# Tuning a minibinder against a DUF596 domain-containing protein

Our target comes from a DUF596 domain-containing protein of Gammaproteobacteria: MKATCKELLEYKENLEGCSISTVWYVTPPERFSEKDFNFNQRKEFFLHLLRMLLETGKIRLGKHGEFLQGSVDELISRYDAAFPKTEGEWETRGEHLWFYEDDCPGGIVWIHDSGYEDWT

Our starting design is an 85-residue minibinder: SPLVKRVGDSVVLVKERGKIIIAINVPAKGLPALMKIPLREVTPEGIERFKERLRARIASSDLSEEEKEELVEAVAEGIIELARQ

The predicted pose of the binder on its target:
């Protein structure tokens, strides 16, 4: 489950400055809902989008004013390991509010074209 | 946390950090259309400019002209309501 190049460009242009929970809320594209899209497929799409944004240099990840350290692979693996495992767990943890719990590795820092680091 | 408002089945509005994100999934295109408007631009003049941008964005959709205008007005109303919260 992956964003297309066109979708990535739209996300990069329009989500700059948005929190990680907003990114979750406005993704994935409607085309997945027509194919019995489930929680794990949504999570996989979301984590792959984060990977793509990290790889392009458009975002970094951070928590408590400090950037998370590690390779892109390591960072995405930390999110995957911490992410609620089922839709039931997700709902019990407060849905998108999970991104603000200590278990979540961090949030998005948008890197503007000027170099400005936009902590969300 | 962001504030979220839904407009029909096709639009999600999210208020966060001084702006509103508008996520539109127009039928038959199958792609999200993402737009944004800063809260400081939620004025009568700013909303009219936003409506023109939205009309341009959905012009090629499969919606009828009446459906397009209904969507434009519903989204604008949702933006105004969400800006007041």
């Amino acid at each position: 489950m992956k964003a297309t190049c066109k979708e990535l460009l739209e996300y990069k242009e329009n989500l700059e400055g948005c929190s990680i929970s907003t990114v979750w809320y406005v993704t994935p594209p409607e085309r997945f809902s027509e194919k019995d899209f489930n929680f794990n497929q949504r999570k996989e799409f979301f984590l792959h989008l984060l990977r793509m944004l990290l790889e392009t240099g458009k975002i970094r990840l951070g928590k408590h004013g400090e950037f998370l350290q590690g390779s892109v692979d390591e960072l995405i693996s930390r999110y995957d390991a911490a992410f609620p495992k089922t839709e039931g767990e997700w709902e019990t943890r407060g849905e998108h509010l999970w991104f603000y719990e200590d278990d979540c590795p961090g949030g998005i820092v948008w890197i503007h074209d000027s170099g400005y680091e936009d902590w969300t | 946390s962001p504030l979220v408002k839904r407009v029909g089945d096709s639009v999600v509005l999210v208020k966060e950090r001084g702006k509103i994100i508008i996520a539109i999934n127009v039928p038959a295109k199958g792609l999200p259309a993402l737009m944004k408007i800063p809260l400081r631009e939620v004025t009568p003049e700013g909303i009219e400019r936003f409506k023109e941008r939205l009309r341009a964005r959905i012009a090629s959709s499969d919606l009828s002209e009446e459906e397009k205008e209904e969507l434009v007005e519903a989204v604008a109303e949702g933006i105004i309501e969400l800006a007041r919260q």

Let's begin with the site, which the binder meets mainly through its strands. Binder Val4, Val14 and Ala23 rest against a target helix, at Tyr25, Thr22 and Val26 respectively, while binder Leu34 lies against target Tyr11, Asn14 and Leu15. Polar links run from binder Glu16 to target Ser19 and Thr22, and from binder Asn25 to target Glu30.

Every structure and outcome here is a prediction, with no measured affinity behind it. We compare each variant with the baseline, the best design up to that point.

## Glu16Leu, Gly30Leu and Pro32Leu

Once Glu16Leu, Gly30Leu and Pro32Leu are adopted, the binder is predicted to bind more loosely. Leucine cannot make the hydrogen bonds that binder Glu16 offers target Ser19 and Thr22, a plausible cost. But we also replace Pro32, which touches target Pro29, and a flexible loop glycine. The variant has no reliable placement, so we cannot apportion the blame.

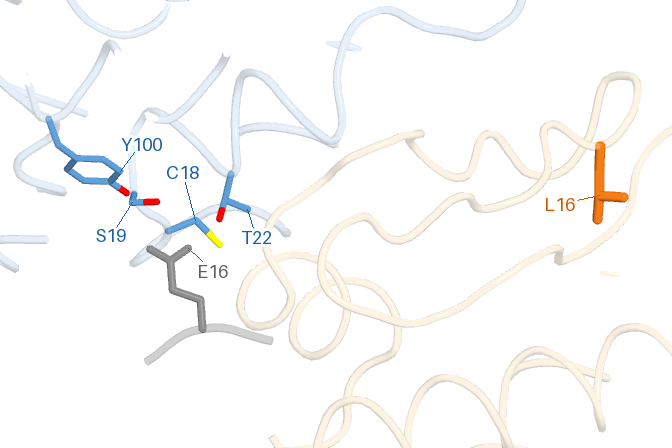
Glu16Leu overlaid on the baseline pose, with the old side chain gray, the new one orange, and target Cys18, Ser19, Thr22 and Tyr100 blue. Dashes in these pictures mark polar contacts in a single prediction; the text counts only contacts that most of the models share.

## Val14Pro

With Val14Pro in place, predicted binding falls. Val14 sits in the binder's second strand, against target Thr22. Proline lacks the backbone NH used in strand pairing, so it may distort the sheet, though the model leaves its contacts uncertain.

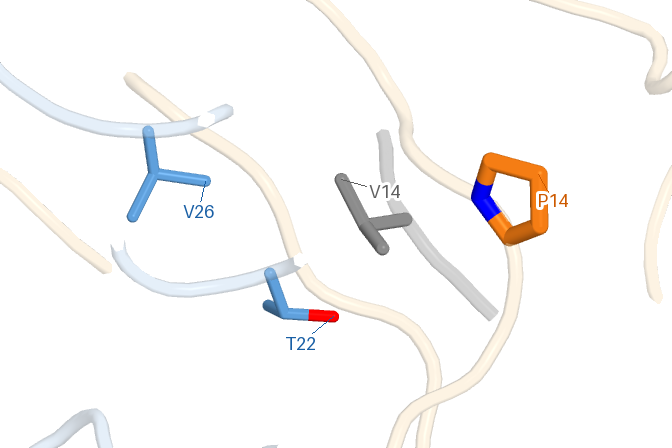
Val14Pro overlaid on the baseline pose, beside target Thr22 and Val26.

## Val14Ile

With Val14Ile, modelled binding weakens. Isoleucine suits a strand and adds just one carbon, yet the binder no longer docks convincingly. Perhaps there is little spare room against target Thr22.

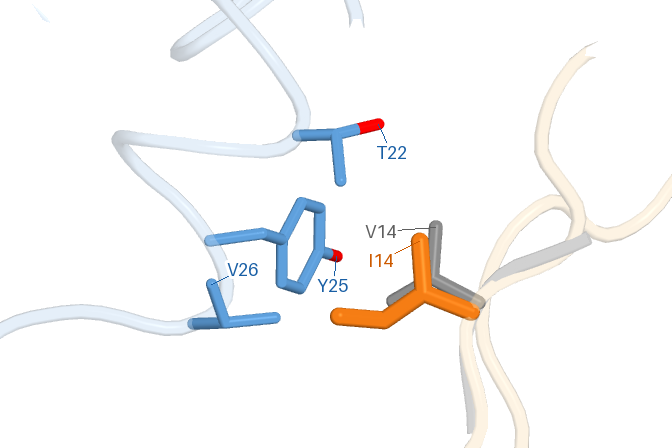
Val14Ile overlaid on the baseline pose, near target Thr22, Tyr25 and Val26.

## Ile21Met

If we apply Ile21Met, binding is expected to stay about flat. Both side chains reach from the binder's third strand to target Cys18, suggesting that this contact accepts more than one hydrophobic shape. We keep isoleucine.

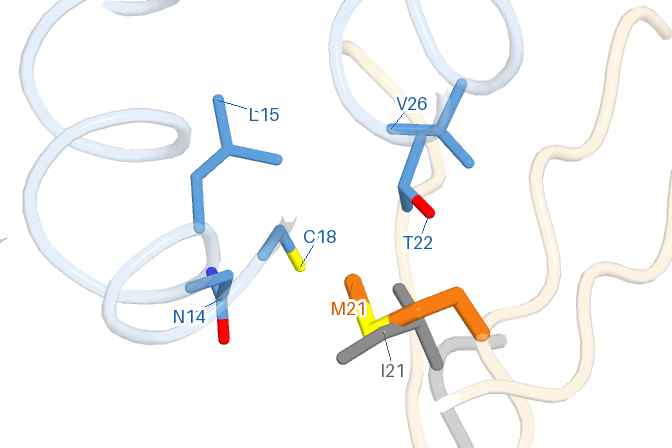
Ile21Met among target Asn14, Leu15, Cys18, Thr22 and Val26.

## Pro2Lys

Once Pro2Lys is adopted, the binder is predicted to hold the target more loosely. This loop proline only grazes target Ser21, Thr22 and Tyr100, and the lysine variant cannot be placed with any certainty. The contacts do not explain the loss.

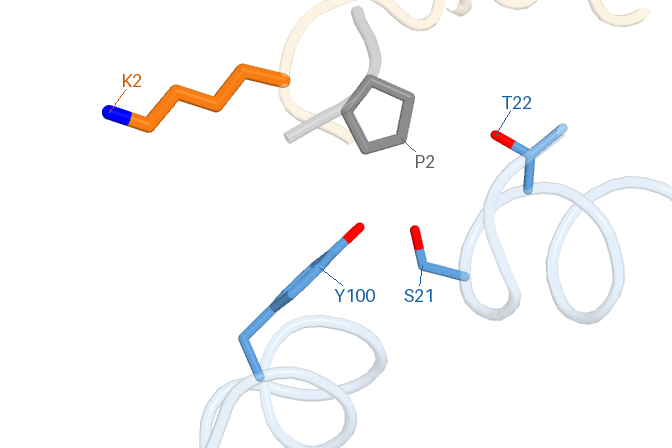
Pro2Lys overlaid on the baseline pose, near target Ser21, Thr22 and Tyr100.

## Ser1Gly, Arg17Pro and Arg49Glu

With Ser1Gly, Arg17Pro and Arg49Glu in place, computed binding stays roughly level. Binder position 1 still brushes target Leu97 and Tyr100, and position 49, in a binder helix, has no lasting partner either way. Proline at loop position 17 gives up the salt bridge to target Asp118, so that bridge seems dispensable, unless the other changes compensate. The baseline stands.

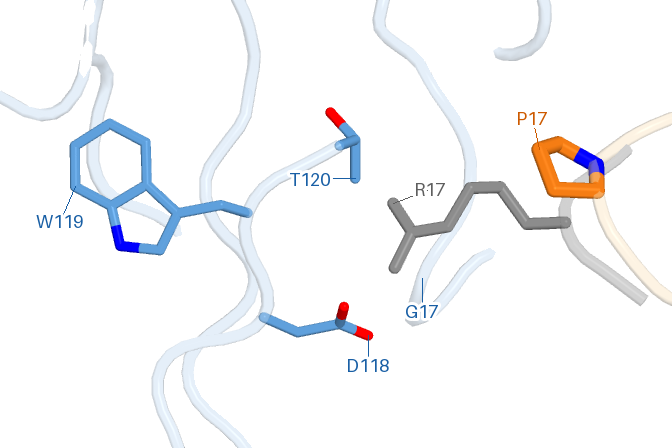
Arg17Pro beside target Gly17, Asp118, Trp119 and Thr120.

## Ser1Met, Arg17Lys and Asn25Ile

With Ser1Met, Arg17Lys and Asn25Ile, predicted binding weakens. Binder Ser1 is peripheral, and lysine keeps the charge that Arg17 presents to target Asp118. Isoleucine, however, lacks the amide with which Asn25 can hydrogen-bond to target Glu30. That makes it a suspect, although this variant neither isolates it nor yields a trustworthy pose.

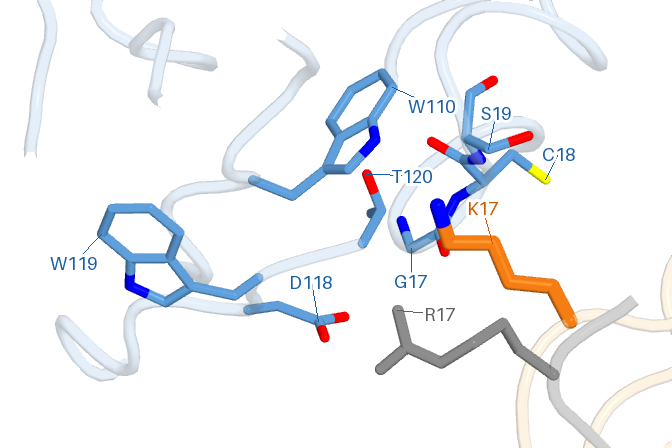
Arg17Lys overlaid on the baseline pose, with target residues including Gly17 and Asp118.

## Arg57Thr

If Arg57Thr is applied, binding is expected to remain much the same. Arginine reaches from a binder helix to form a salt bridge with target Glu10, while the short, neutral threonine makes no persistent contact. That charge pair apparently adds little here. With nothing gained, we retain arginine.

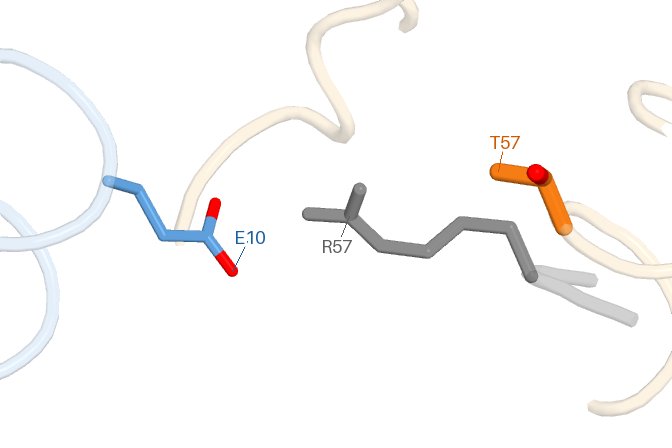
Arg57Thr opposite target Glu10.

## Val14Ile, Asn25Asp and Met35Lys

Once Val14Ile, Asn25Asp and Met35Lys are adopted, the modelled binder binds more loosely. We have seen Val14Ile do harm alone, and aspartate would bring a negative charge close to target Glu30, inviting repulsion. Binder Met35 only skims target Asn14. The new contacts are uncertain, and we cannot separate the effects.

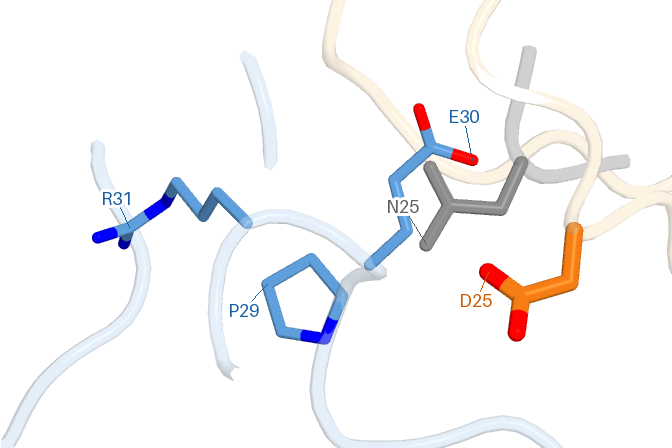
Asn25Asp beside target Pro29, Glu30 and Arg31.

## Asn25Ile

With Asn25Ile in place on its own, predicted binding falls. This substitution is therefore enough to hurt, without Ser1Met or Arg17Lys. No dependable pose emerges, but a likely cost is the hydrogen bond from the binder's third strand to target Glu30.

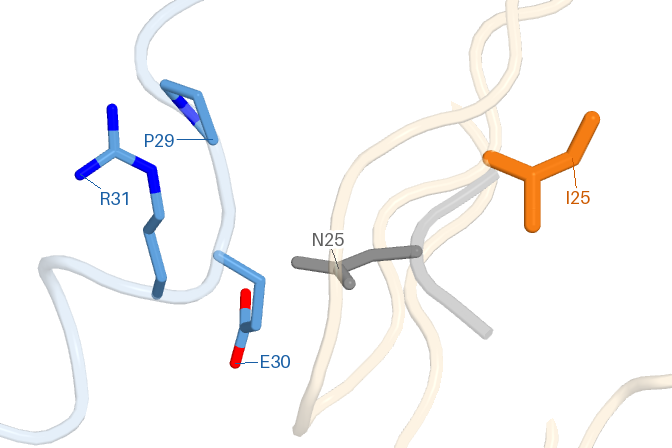
Asn25Ile overlaid on the baseline pose, beside target Pro29, Glu30 and Arg31.

## Val4Glu, Ile21Lys and Glu41Asp

With Val4Glu, Ile21Lys and Glu41Asp, computed binding weakens. Charges replace the hydrophobic side chains that meet target Tyr25 and Cys18, while binder Glu41 lies in a loop with no regular target partner. Burying either new charge could be costly, but the docking is too uncertain to tell us more.

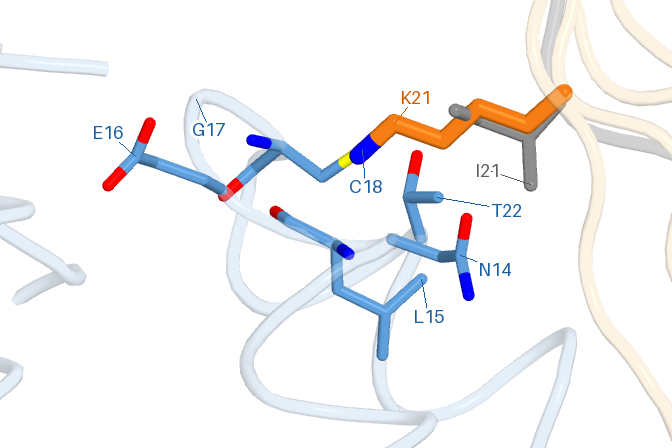
Ile21Lys overlaid on the baseline pose, with target residues including Leu15, Cys18 and Thr22.

## Arg6Lys, Glu16Leu and Leu31Gln

If we apply Arg6Lys, Glu16Leu and Leu31Gln, binding is predicted to go down. In the baseline, binder Arg6 hardly reaches target Tyr25, and Leu31 leans on target Lys6 and Glu7. Glu16Leu again removes the group that bonds to target Ser19 and Thr22, and again the pose is unresolved. That is suggestive, though leucine has company both times.

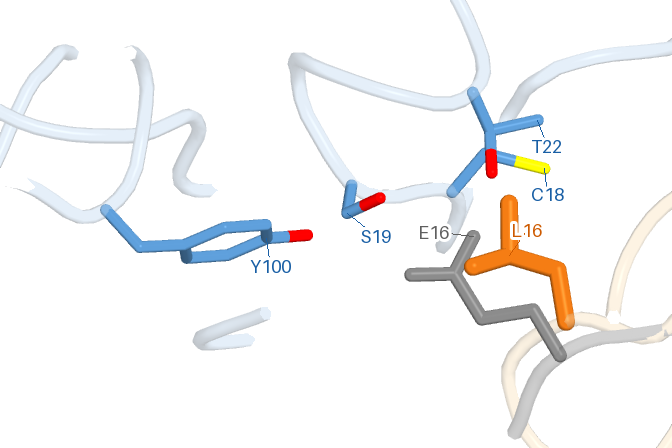
Glu16Leu overlaid on the baseline pose, facing target Cys18, Ser19, Thr22 and Tyr100.

## Asn25Val

Once Asn25Val is adopted, we expect the binder to bind more loosely. Valine is smaller than isoleucine but likewise leaves the complex poorly defined. The shared problem may be the loss of a polar partner for target Glu30, or the branching close to the backbone.

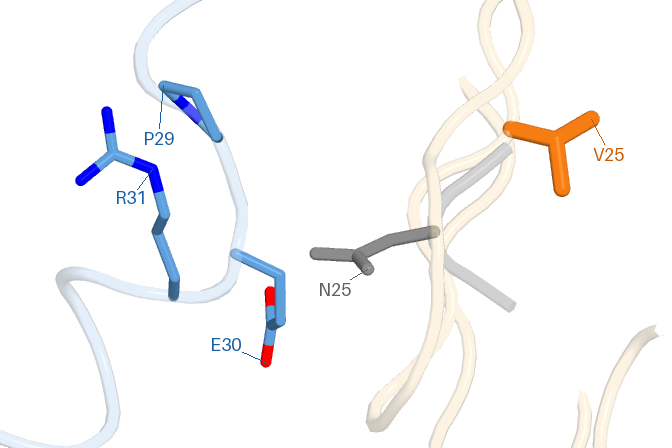
Asn25Val overlaid on the baseline pose, near target Pro29, Glu30 and Arg31.

## Leu34Ile

With Leu34Ile in place, predicted binding rises sharply. This residue in the binder's fourth strand keeps its backbone hydrogen bond to target Glu10 and its contacts with Tyr11, Asn14 and Leu15, and now reaches target Val26 too. Elsewhere, binder Asn25 gains contact with target Pro29 and a hydrogen bond to the Glu30 backbone, while binder Pro32 meets target Tyr11.

Notice that we have only moved a methyl branch. The new shape suits a strand and probably seats it more snugly against the target's helices. This variant becomes our baseline.

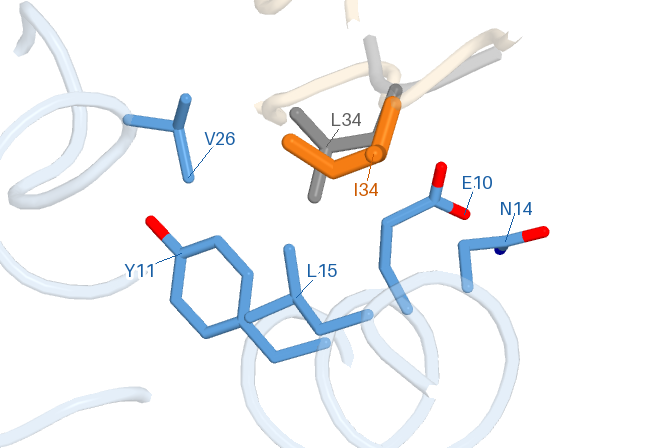
Leu34Ile among target Glu10, Tyr11, Asn14, Leu15 and Val26.

## Val4Glu, Val12Ser and Pro32Arg

With Val4Glu, Val12Ser and Pro32Arg, modelled binding improves. Binder Glu4 keeps valine's contact with target Tyr25 and also touches and hydrogen-bonds to His96. Ser12 settles against that same tyrosine, which Val12 scarcely reaches. Where Pro32 meets target Glu7 and Tyr11, arginine stretches along target Met1, Glu7 and Phe45, forming a salt bridge with Glu7.

The whole pose shifts, bringing binder Arg6 and Val14 against target Tyr25 and giving up some contacts, including binder Asn25 with target Pro29. The new polar pairings plausibly help, but the credit belongs to the group. We carry all three substitutions forward.

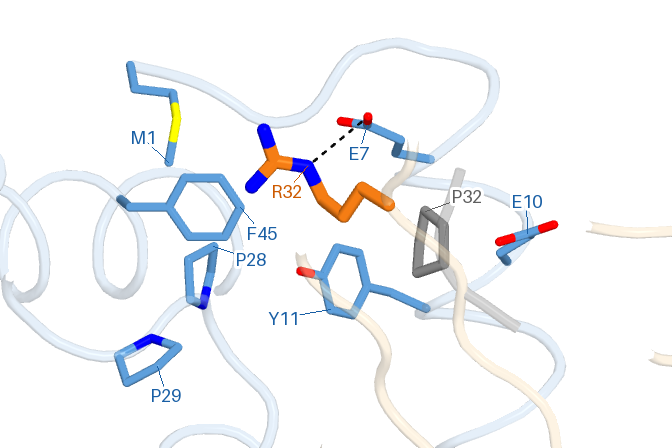
Pro32Arg with target residues including Met1, Glu7, Tyr11 and Phe45.

## Val14Leu, Lys19Leu and Ala23Met

If Val14Leu, Lys19Leu and Ala23Met are applied, binding is expected to go down steeply. Binder Val14 now nestles against target Thr22 and Tyr25, and Ala23 against Val26, while Lys19 only brushes target Asn14, Glu16 and Cys18. Larger side chains at 14 and 23 may push the sheet off the helix, though we have no credible pose to confirm it.

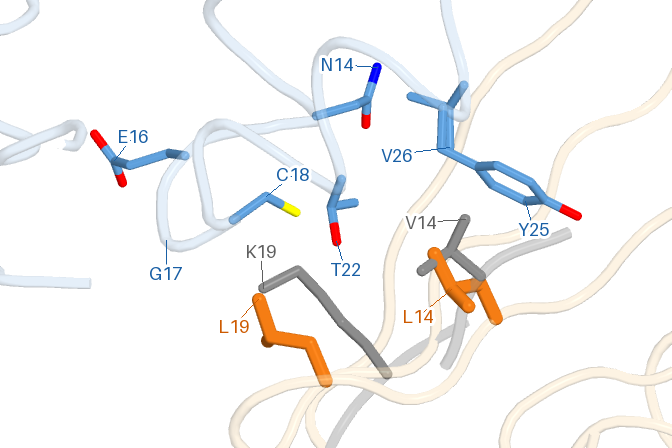
Val14Leu and Lys19Leu with target residues including Asn14, Cys18, Thr22 and Tyr25.

## Ser12Thr, Ile21Lys and Pro27Ala

Once Ser12Thr, Ile21Lys and Pro27Ala are adopted, the binder is predicted to bind far more loosely. The replaced residues contact target Tyr25, Cys18 and Phe32 respectively, and the new arrangement is unclear. Methionine is tolerated at binder position 21, whereas both lysine variants lose ground, so charge may be unwelcome there. Lysine is not tested alone, however.

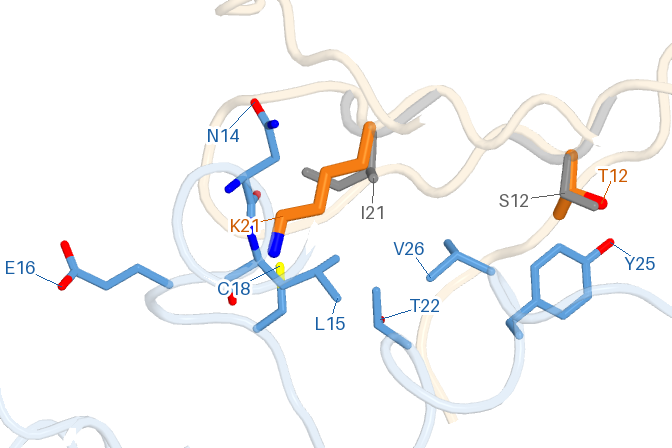
Ile21Lys and Ser12Thr overlaid on the baseline pose, with target residues including Cys18, Tyr25 and Val26.

## Glu16Arg

With Glu16Arg in place, computed binding falls a long way. The binder's glutamate lies against target Cys18 and hydrogen-bonds to target Ser19, including its backbone, and to Thr22. Arginine is longer, oppositely charged, and a hydrogen-bond donor where glutamate is an acceptor. Its placement is uncertain, but we can infer that this spot prefers an acceptor.

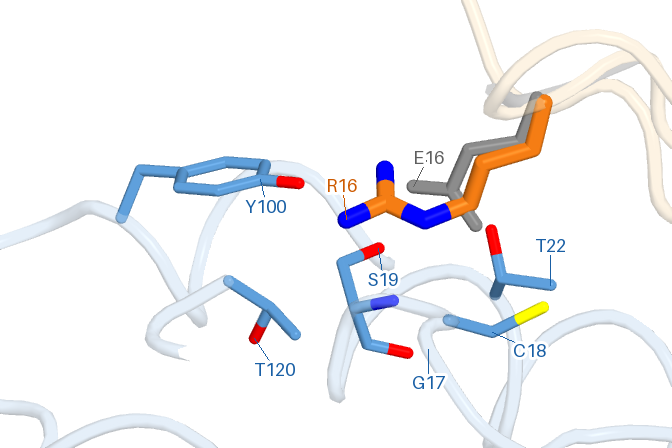
Glu16Arg overlaid on the baseline pose, with target residues including Cys18, Ser19 and Thr22.

## Asn25Ser, Ile34Val and Arg57Lys

With Asn25Ser, Ile34Val and Arg57Lys, predicted binding weakens. Valine keeps isoleucine's contacts with target Glu10, Tyr11 and Asn14, backbone hydrogen bonds included, and lysine keeps the salt bridge to target Glu10. Serine still touches target Phe32 but trades Pro28 for Pro29.

Elsewhere, binder Arg6 and Glu16 lose their hold on target Tyr25 and Cys18, while binder Asp9 and Ile21 pick up target Phe32 and Val26. Smaller side chains may fill the interface less well, but the contacts offer no clear explanation. We keep the baseline.

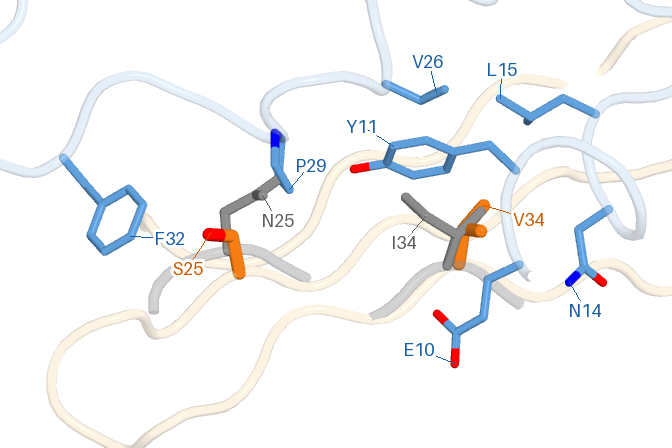
Ile34Val and Asn25Ser with target residues including Glu10, Tyr11, Asn14, Pro29 and Phe32.

## The final design and what this target wants

Our best design carries Val4Glu, Val12Ser, Pro32Arg and Leu34Ile, and is predicted to bind far better than the start, with a confidently modelled interface.

Here is its sequence: SPLEKRVGDSVSLVKERGKIIIAINVPAKGLRAIMKIPLREVTPEGIERFKERLRARIASSDLSEEEKEELVEAVAEGIIELARQ

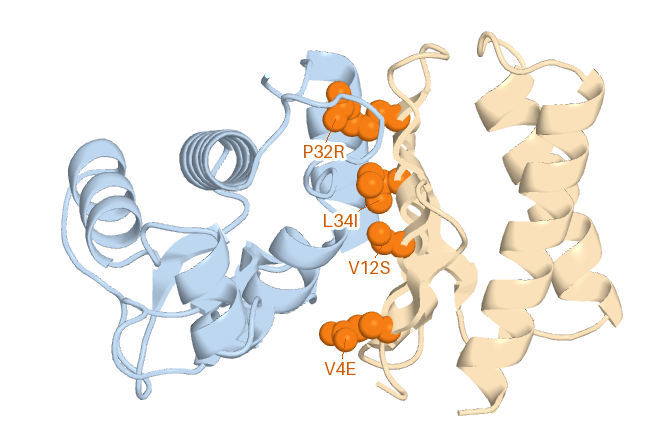
The final complex, with the target pale blue, the binder pale orange, and the side chains that differ from the start as orange spheres.

So what do the predictions favor? They favor binder strands fitted closely to the target's helices. The clearest gain is isoleucine at binder position 34, lying against target Glu10, Tyr11 and Asn14 and secured by backbone hydrogen bonds. Around it, they favor keeping compact binder Val14 and Ala23 against target Thr22, Tyr25 and Val26, and a hydrophobic residue, isoleucine or methionine, at position 21 against target Cys18.

They also favor polar groups with specific partners. Binder Glu16 supplies an acceptor for target Ser19 and Thr22. Binder Glu4, Ser12 and Arg32 help as a set, engaging target His96, Tyr25 and Glu7. Asparagine remains the choice at binder position 25, although its neighbors change from target Glu30 to Pro28 and Phe32. The salt bridges from binder Arg17 and Arg57 look less important, at least in the starting design.

The predictions argue against proline or isoleucine at binder position 14, isoleucine or valine at 25, arginine at 16 and lysine at 2. More tentatively, because the evidence comes from combined substitutions, they discourage leucine at 16, lysine at 21 and extra bulk at 23. Against this target, even swaps between similar hydrophobic residues deserve individual attention, since a single methyl group can move predicted binding in either direction.